Engineer: Which surface does this nanobody cover on its target, the OriC-binding nucleoid-associated protein from Enterobacteriaceae?

Target: MTAQEYLLKFRKINSLESLEKLYDHLNYTLTDDQDIINMYRAADHRRAELVSGGRLFDLGQVPKSVWHYVQ

Starting nanobody: QVQLVESGGGLVQTGDSLRLSCAASGRSISGYTMGWFRQAPGKERELVAAIFADRDITYYADFAKGRFTISRDNAKNMLYLRMSSLKPEDTAVYYCAASRLGASGLDPDQVAYWGQGTQVTVSS

Folding the sequences together gives this model.
């Protein structure tokens, strides 16, 4: 599954709490390294969107200032 | 809070091998996703390889696959990049990087701490 496909799954979620629950589940259950890496990219991206008040960015287009607030 | 110092760069010939080292101080690197980035003249800084904190798995950019190996020694607080089959296209300044805590570190904007860089020059 691509990073874009994982991002679309995460975009069904509108709170950081629910996002972290799905992230933890996927991090526990996924076994293919490329799938895990794609999931990590999407999760980071979605965290950035949620801390920006839910603004959507194209993959790879998160502003530099937003990353300051991602844990 | 974390200081990173790269070493091991130099002038080598096409086909040579080099090992880059990154000495970390201030905090243990075991909790950070660590990576190597490179920047050639006139180009943007690009990811070479990463080793993730969460699953302890590795990532390699396409140009690095099969030629480069990232590793770390948490007891010595060291990160390494072994580079083999070097090409002129690998000529760049190589930077050690530690991600923001809780981030994958795959994007330069996710990096909390940068080293000063070490020059690698590969002659034809």

Analyst: A mostly helical face, where the binder's CDR2 lies near target I36, I37 and Y40, and its CDR3 near target D44 and W67. Numbering runs sequentially along each chain. All structures and binding effects here are computed, not measured.

Engineer: Is A103G/Q110K, in CDR3, a neutral change for binding?

Analyst: No, it's predicted to be detrimental. Binder A103 only grazes target D44, while Q110 hydrogen-bonds to D44 and rests against W67. Lysine may be a poor substitute for that amide, but the design can't be placed reliably, so the cause is uncertain. The starting design remains the incumbent.

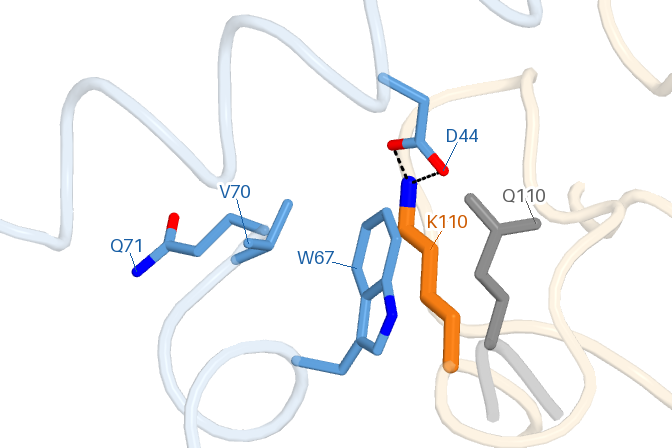
Q110K near target D44, W67, V70 and Q71, with the old side chain gray, the new one orange and target residues blue. Only one of the repeated predictions is pictured each time, with dashes for its possible hydrogen bonds; some don't hold up in repeat predictions, and the text doesn't count them.

Engineer: Will R55G/Y59S/R100K/G102S let the binder engage more strongly?

Analyst: No, less strongly, by prediction. In CDR2, R55 hydrogen-bonds to the backbone of target N27 and L30, and Y59 contacts I37 and bonds to R41. The CDR3 positions are marginal. Shrinking both CDR2 side chains may cost support, though no dependable pose emerges to show it.

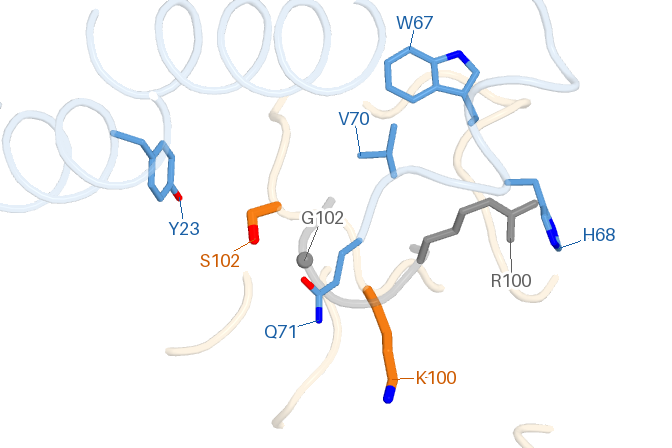
G102S and R100K laid onto the earlier pose, near target Y23, W67, H68, V70 and Q71.

Engineer: Can I order Y59H/G102R without worrying about losing binding?

Analyst: Yes, binding is expected to improve, and this becomes the incumbent. Where glycine hardly reaches the target, R102 hydrogen-bonds to Y23, lies against Y40 and bonds to D44 through its backbone. Binder L101 also settles against target D44, W67 and V70. These gains seem to outweigh the nearby like charge of target R47, the loss of steady contact at binder 59, and the lost Q110 bond to D44.

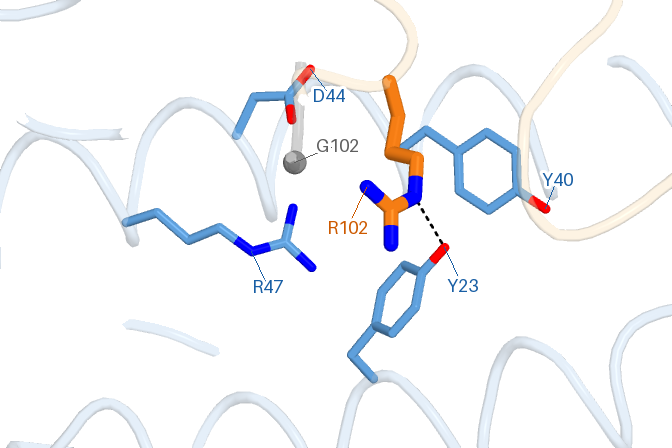
G102R with target Y23, Y40, D44 and R47, the old binder laid onto the new pose.

Engineer: Does F52Y/L101F leave binding unchanged?

Analyst: No, the prediction is weaker. Y52 keeps phenylalanine's contacts with target I37 and Y40, and F101 keeps leucine's while adding Q71. Binder D107 gains a salt bridge with target R41, but S104 loses a hydrogen bond to D44 and D109 leaves K64. With gains and losses mixed, the contacts don't clearly explain the drop.

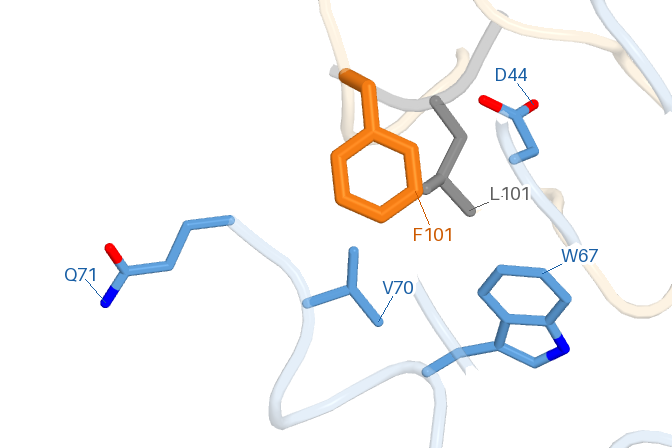
L101F beside target D44, W67, V70 and Q71.

Engineer: Will D54S/S104R strengthen the interaction?

Analyst: No, it's modelled as weaker. S54 trades a hydrogen bond to target Y23 for bonds to N27 and Y40. Binder S104 fits against target D44 and W67, bonding to D44 through side chain and backbone. Arginine keeps the backbone bond but reaches toward Y23 and Y40, near positively charged R47. The pose shifts and binder L101 loses its contacts, suggesting arginine is too large here.

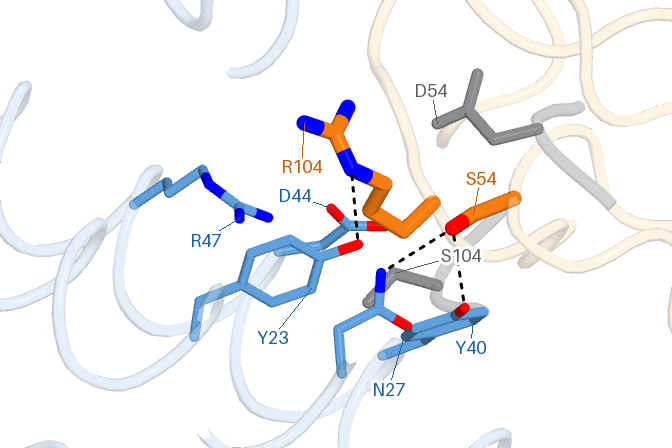
S104R and D54S with target Y23, N27, Y40, D44 and R47, the old binder laid onto the new pose.

Engineer: Is F52M/S99N/R100N/D109E safe to order?

Analyst: No, predicted binding drops sharply, and the placement is unreliable. Binder S99 and R100 only brush target Q71, but F52 covers I37 and Y40, and D109 forms a salt bridge with K64. Losing the flat ring or lengthening the acid could matter; this design can't separate them.

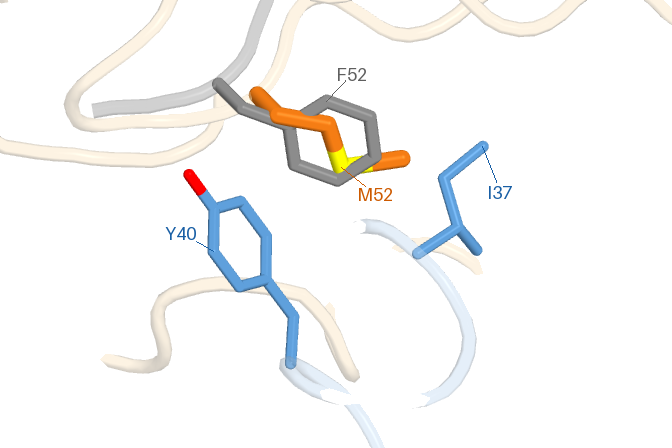
F52M beside target I37 and Y40.

Engineer: Is D54K/Q110E neutral?

Analyst: No, it's computed to be detrimental. K54 gives up the hydrogen bond to target Y23 and just skims N27. E110 retains little of glutamine's contact with target W67, perhaps because a negative charge is unwelcome near D44.

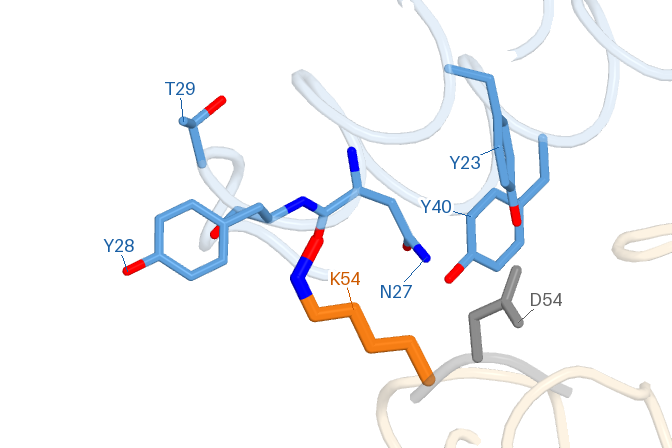
D54K near target Y23, N27, Y28, T29 and Y40.

Engineer: Will R100S/L101H/R102K/A103K make the binder hold more strongly?

Analyst: No, less strongly in the prediction. S100 has no lasting contact, and H101 abandons target D44, W67 and V70. K102 loses arginine's hold on Y23, Y40 and D44, despite carrying the same charge. K103 meets target V70, whereas alanine sits against Y40 and R41 and bonds to D44 through its backbone. Much of this CDR3 stretch disengages, which plausibly explains the result.

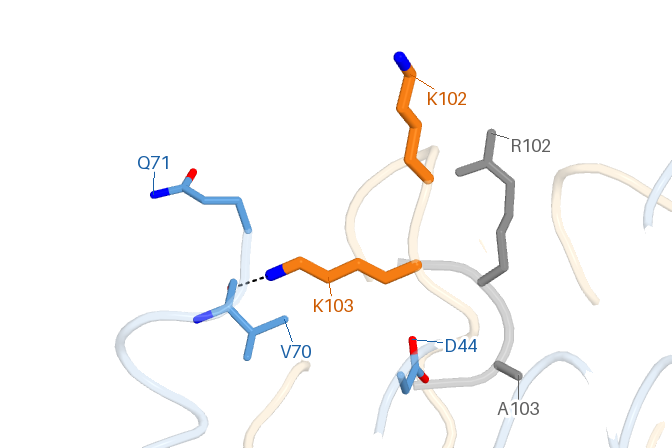
A103K and R102K with target D44, V70 and Q71, the old binder laid onto the new pose.

Engineer: Can I order D54P/S104G and keep binding?

Analyst: No, predicted binding falls. P54 exchanges the bond to target Y23 for contact with Y40. G104 keeps the backbone bond to target D44 but loses serine's hydroxyl bond and its fit against D44 and W67. That is a plausible cost, although the mutations aren't separated.

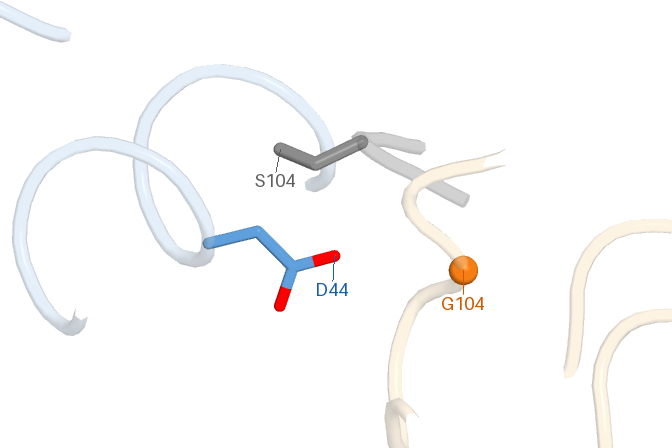
S104G with target D44, the old binder laid onto the new pose.

Engineer: Is D54Y/R102M neutral for binding?

Analyst: No, it's expected to hurt. Y54 finds no stable partner. M102 lies against target Y23 and Y40 and keeps the backbone bond to D44, but lacks arginine's bond to Y23. Binder S104 also loses its bonds to D44. Removing the like charge beside target R47 apparently doesn't compensate.

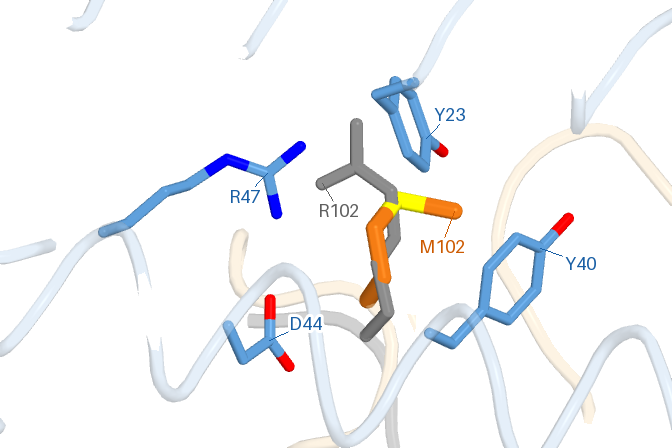
R102M among target Y23, Y40, D44 and R47.

Engineer: Will A103D/S104D tighten the interaction?

Analyst: No, it's predicted to be far weaker. Both original residues hydrogen-bond to target D44, so the mutations put carboxylates where the target already has one. Repulsion is a reasonable inference, though there is no trustworthy pose to confirm it.

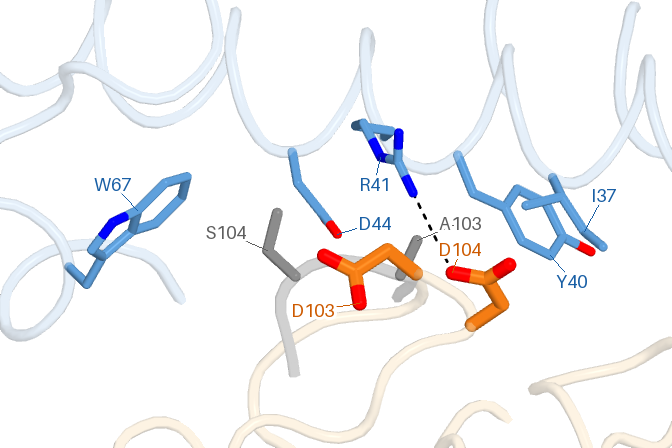
A103D and S104D near target I37, Y40, R41, D44 and W67.

Engineer: Could I order L101R/R102Y/G105K/A112H without risking binding?

Analyst: No, expect a steep drop in modelled binding. Binder G105 and A112 contribute little direct contact, but L101 covers target W67 and V70, and R102 bonds to Y23 and D44. A charge on that hydrophobic patch could be costly, as could losing R102. The new arrangement is too uncertain to say.

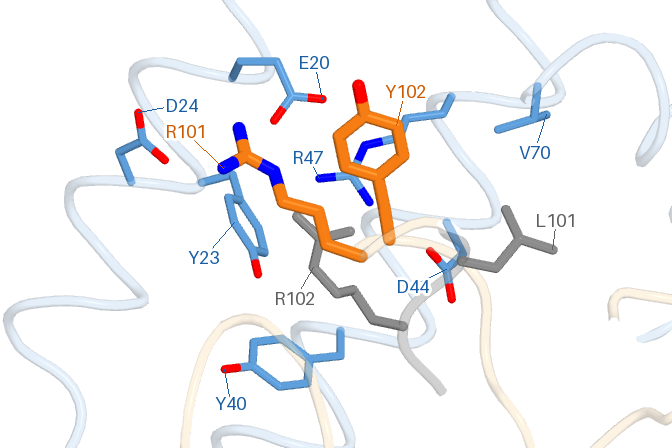
R102Y and L101R laid onto the earlier pose, near target E20, Y23, D24, Y40, D44, R47 and V70.

Engineer: Is D54P/L101P/A103L/A112L a neutral change?

Analyst: No, it's predicted to be beneficial, and the new incumbent carries all four mutations. L103 takes over target D44, W67 and V70 from position 101, where proline now only skirts V70 and Q71. Binder R102 gains a backbone bond to target R47 and contact with Q71, and H59 meets I37. Neither P54 nor L112 keeps a steady contact, so the bond from binder 54 to target Y23 looks dispensable. The rearranged CDR3 may drive the gain, but no single mutation can be credited.

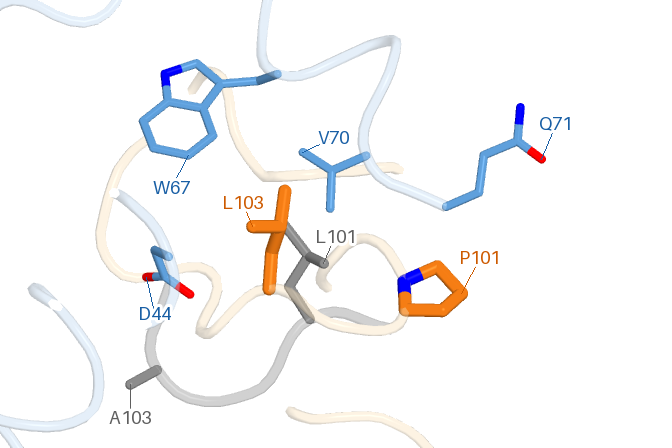
A103L and L101P with target D44, W67, V70 and Q71, the old binder laid onto the new pose.

Engineer: Will L103M/S104E let it engage more strongly?

Analyst: No, far less strongly as computed, with no clear placement. Methionine alters the side chain covering target W67 and V70, while glutamate replaces a hydrogen-bond donor to D44 with a like charge. The resemblance to the S104D design points toward the acid, though neither case isolates it.

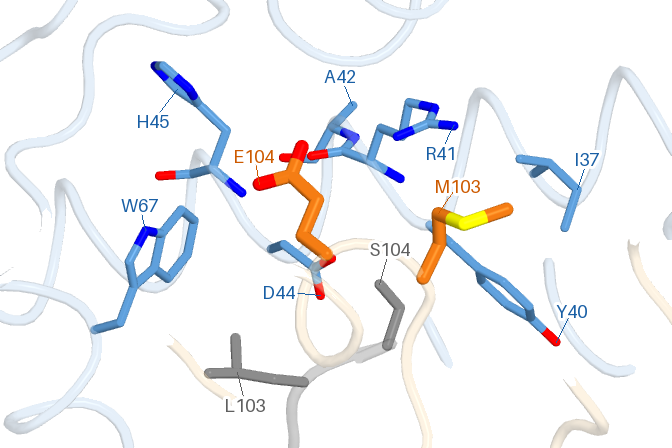
S104E and L103M laid onto the earlier pose, near target I37, Y40, R41, A42, D44, H45 and W67.

Engineer: Can I order A53W/I57F, in CDR2, without losing binding?

Analyst: Yes, predicted binding improves, making this the incumbent. I57 contacts target D33 and I36, and F57 extends that to I37 and Y40, a broad ring suiting a largely hydrophobic patch. Binder R55 also gains target Y28 and L106 gains I37, while D109 leaves W67. Position 53 has no steady contact before or after, so F57 is the likelier contributor, but tryptophan could act indirectly.

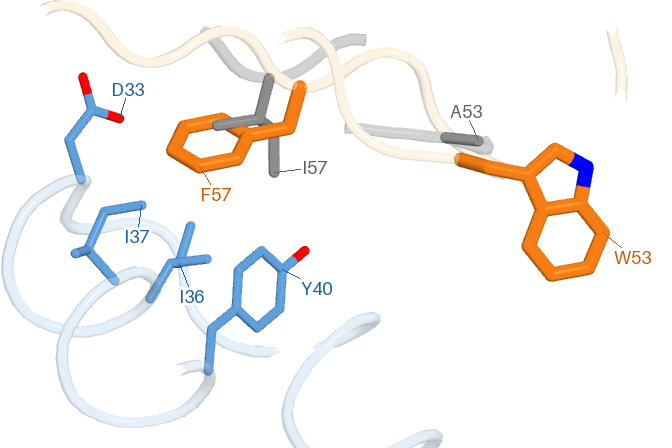
I57F and A53W near target D33, I36, I37 and Y40.

Engineer: Does F57Y/R100N/R102S/L103Y leave binding as it is?

Analyst: No, it's predicted to be severely detrimental. Y57 gains a hydrogen bond to target D33 but loses I37 and Y40. N100 leaves target H68, S102 gives up arginine's bonds to R47 and Q71, and Y103 trades V70 for R47. Both loops surrender contacts, probably more than the new ones repay.

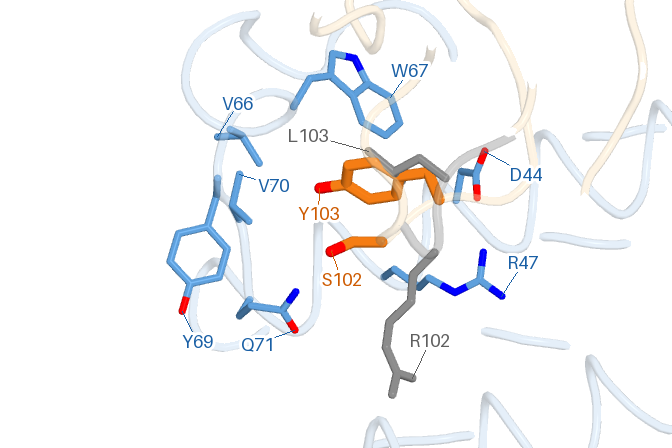
L103Y and R102S among target D44, R47, V66, W67, Y69, V70 and Q71.

Engineer: Which design comes out best overall?

Analyst: The incumbent, carrying A53W/D54P/I57F/Y59H/L101P/G102R/A103L/A112L. Its interface is confidently modelled, and its predicted binding is far better than the start's.

Final nanobody: QVQLVESGGGLVQTGDSLRLSCAASGRSISGYTMGWFRQAPGKERELVAAIFWPRDFTHYADFAKGRFTISRDNAKNMLYLRMSSLKPEDTAVYYCAASRPRLSGLDPDQVLYWGQGTQVTVSS

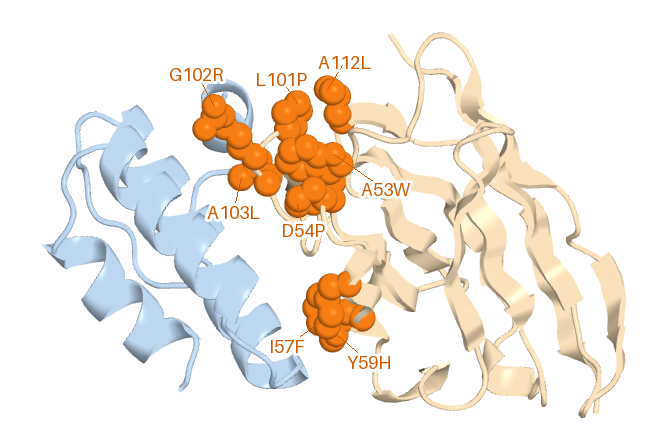
The final complex, with the target pale blue, the binder pale orange and side chains that differ from the start as orange spheres.

Engineer: What does this target want from a binder?

Analyst: The predictions favor hydrophobic cover on either side of target D44, with hydrogen-bond donors for D44 itself. In CDR2, phenylalanines at 52 and 57 cover target I37 and Y40, with F57 also reaching I36. In CDR3, a leucine covers target W67 and V70, from position 103 in the best design. Small, polar S104 and neutral Q110 bond to D44, R102 engages R47 and Q71, L106 lies against I37 and R41, and D109 meets K64.

The predictions disfavor acids near target D44 most strongly. Designs that replace S104 or R102, charge position 110, or add a hydroxyl to either phenylalanine also fare worse. Since the mutations come in groups, those preferences remain inferences.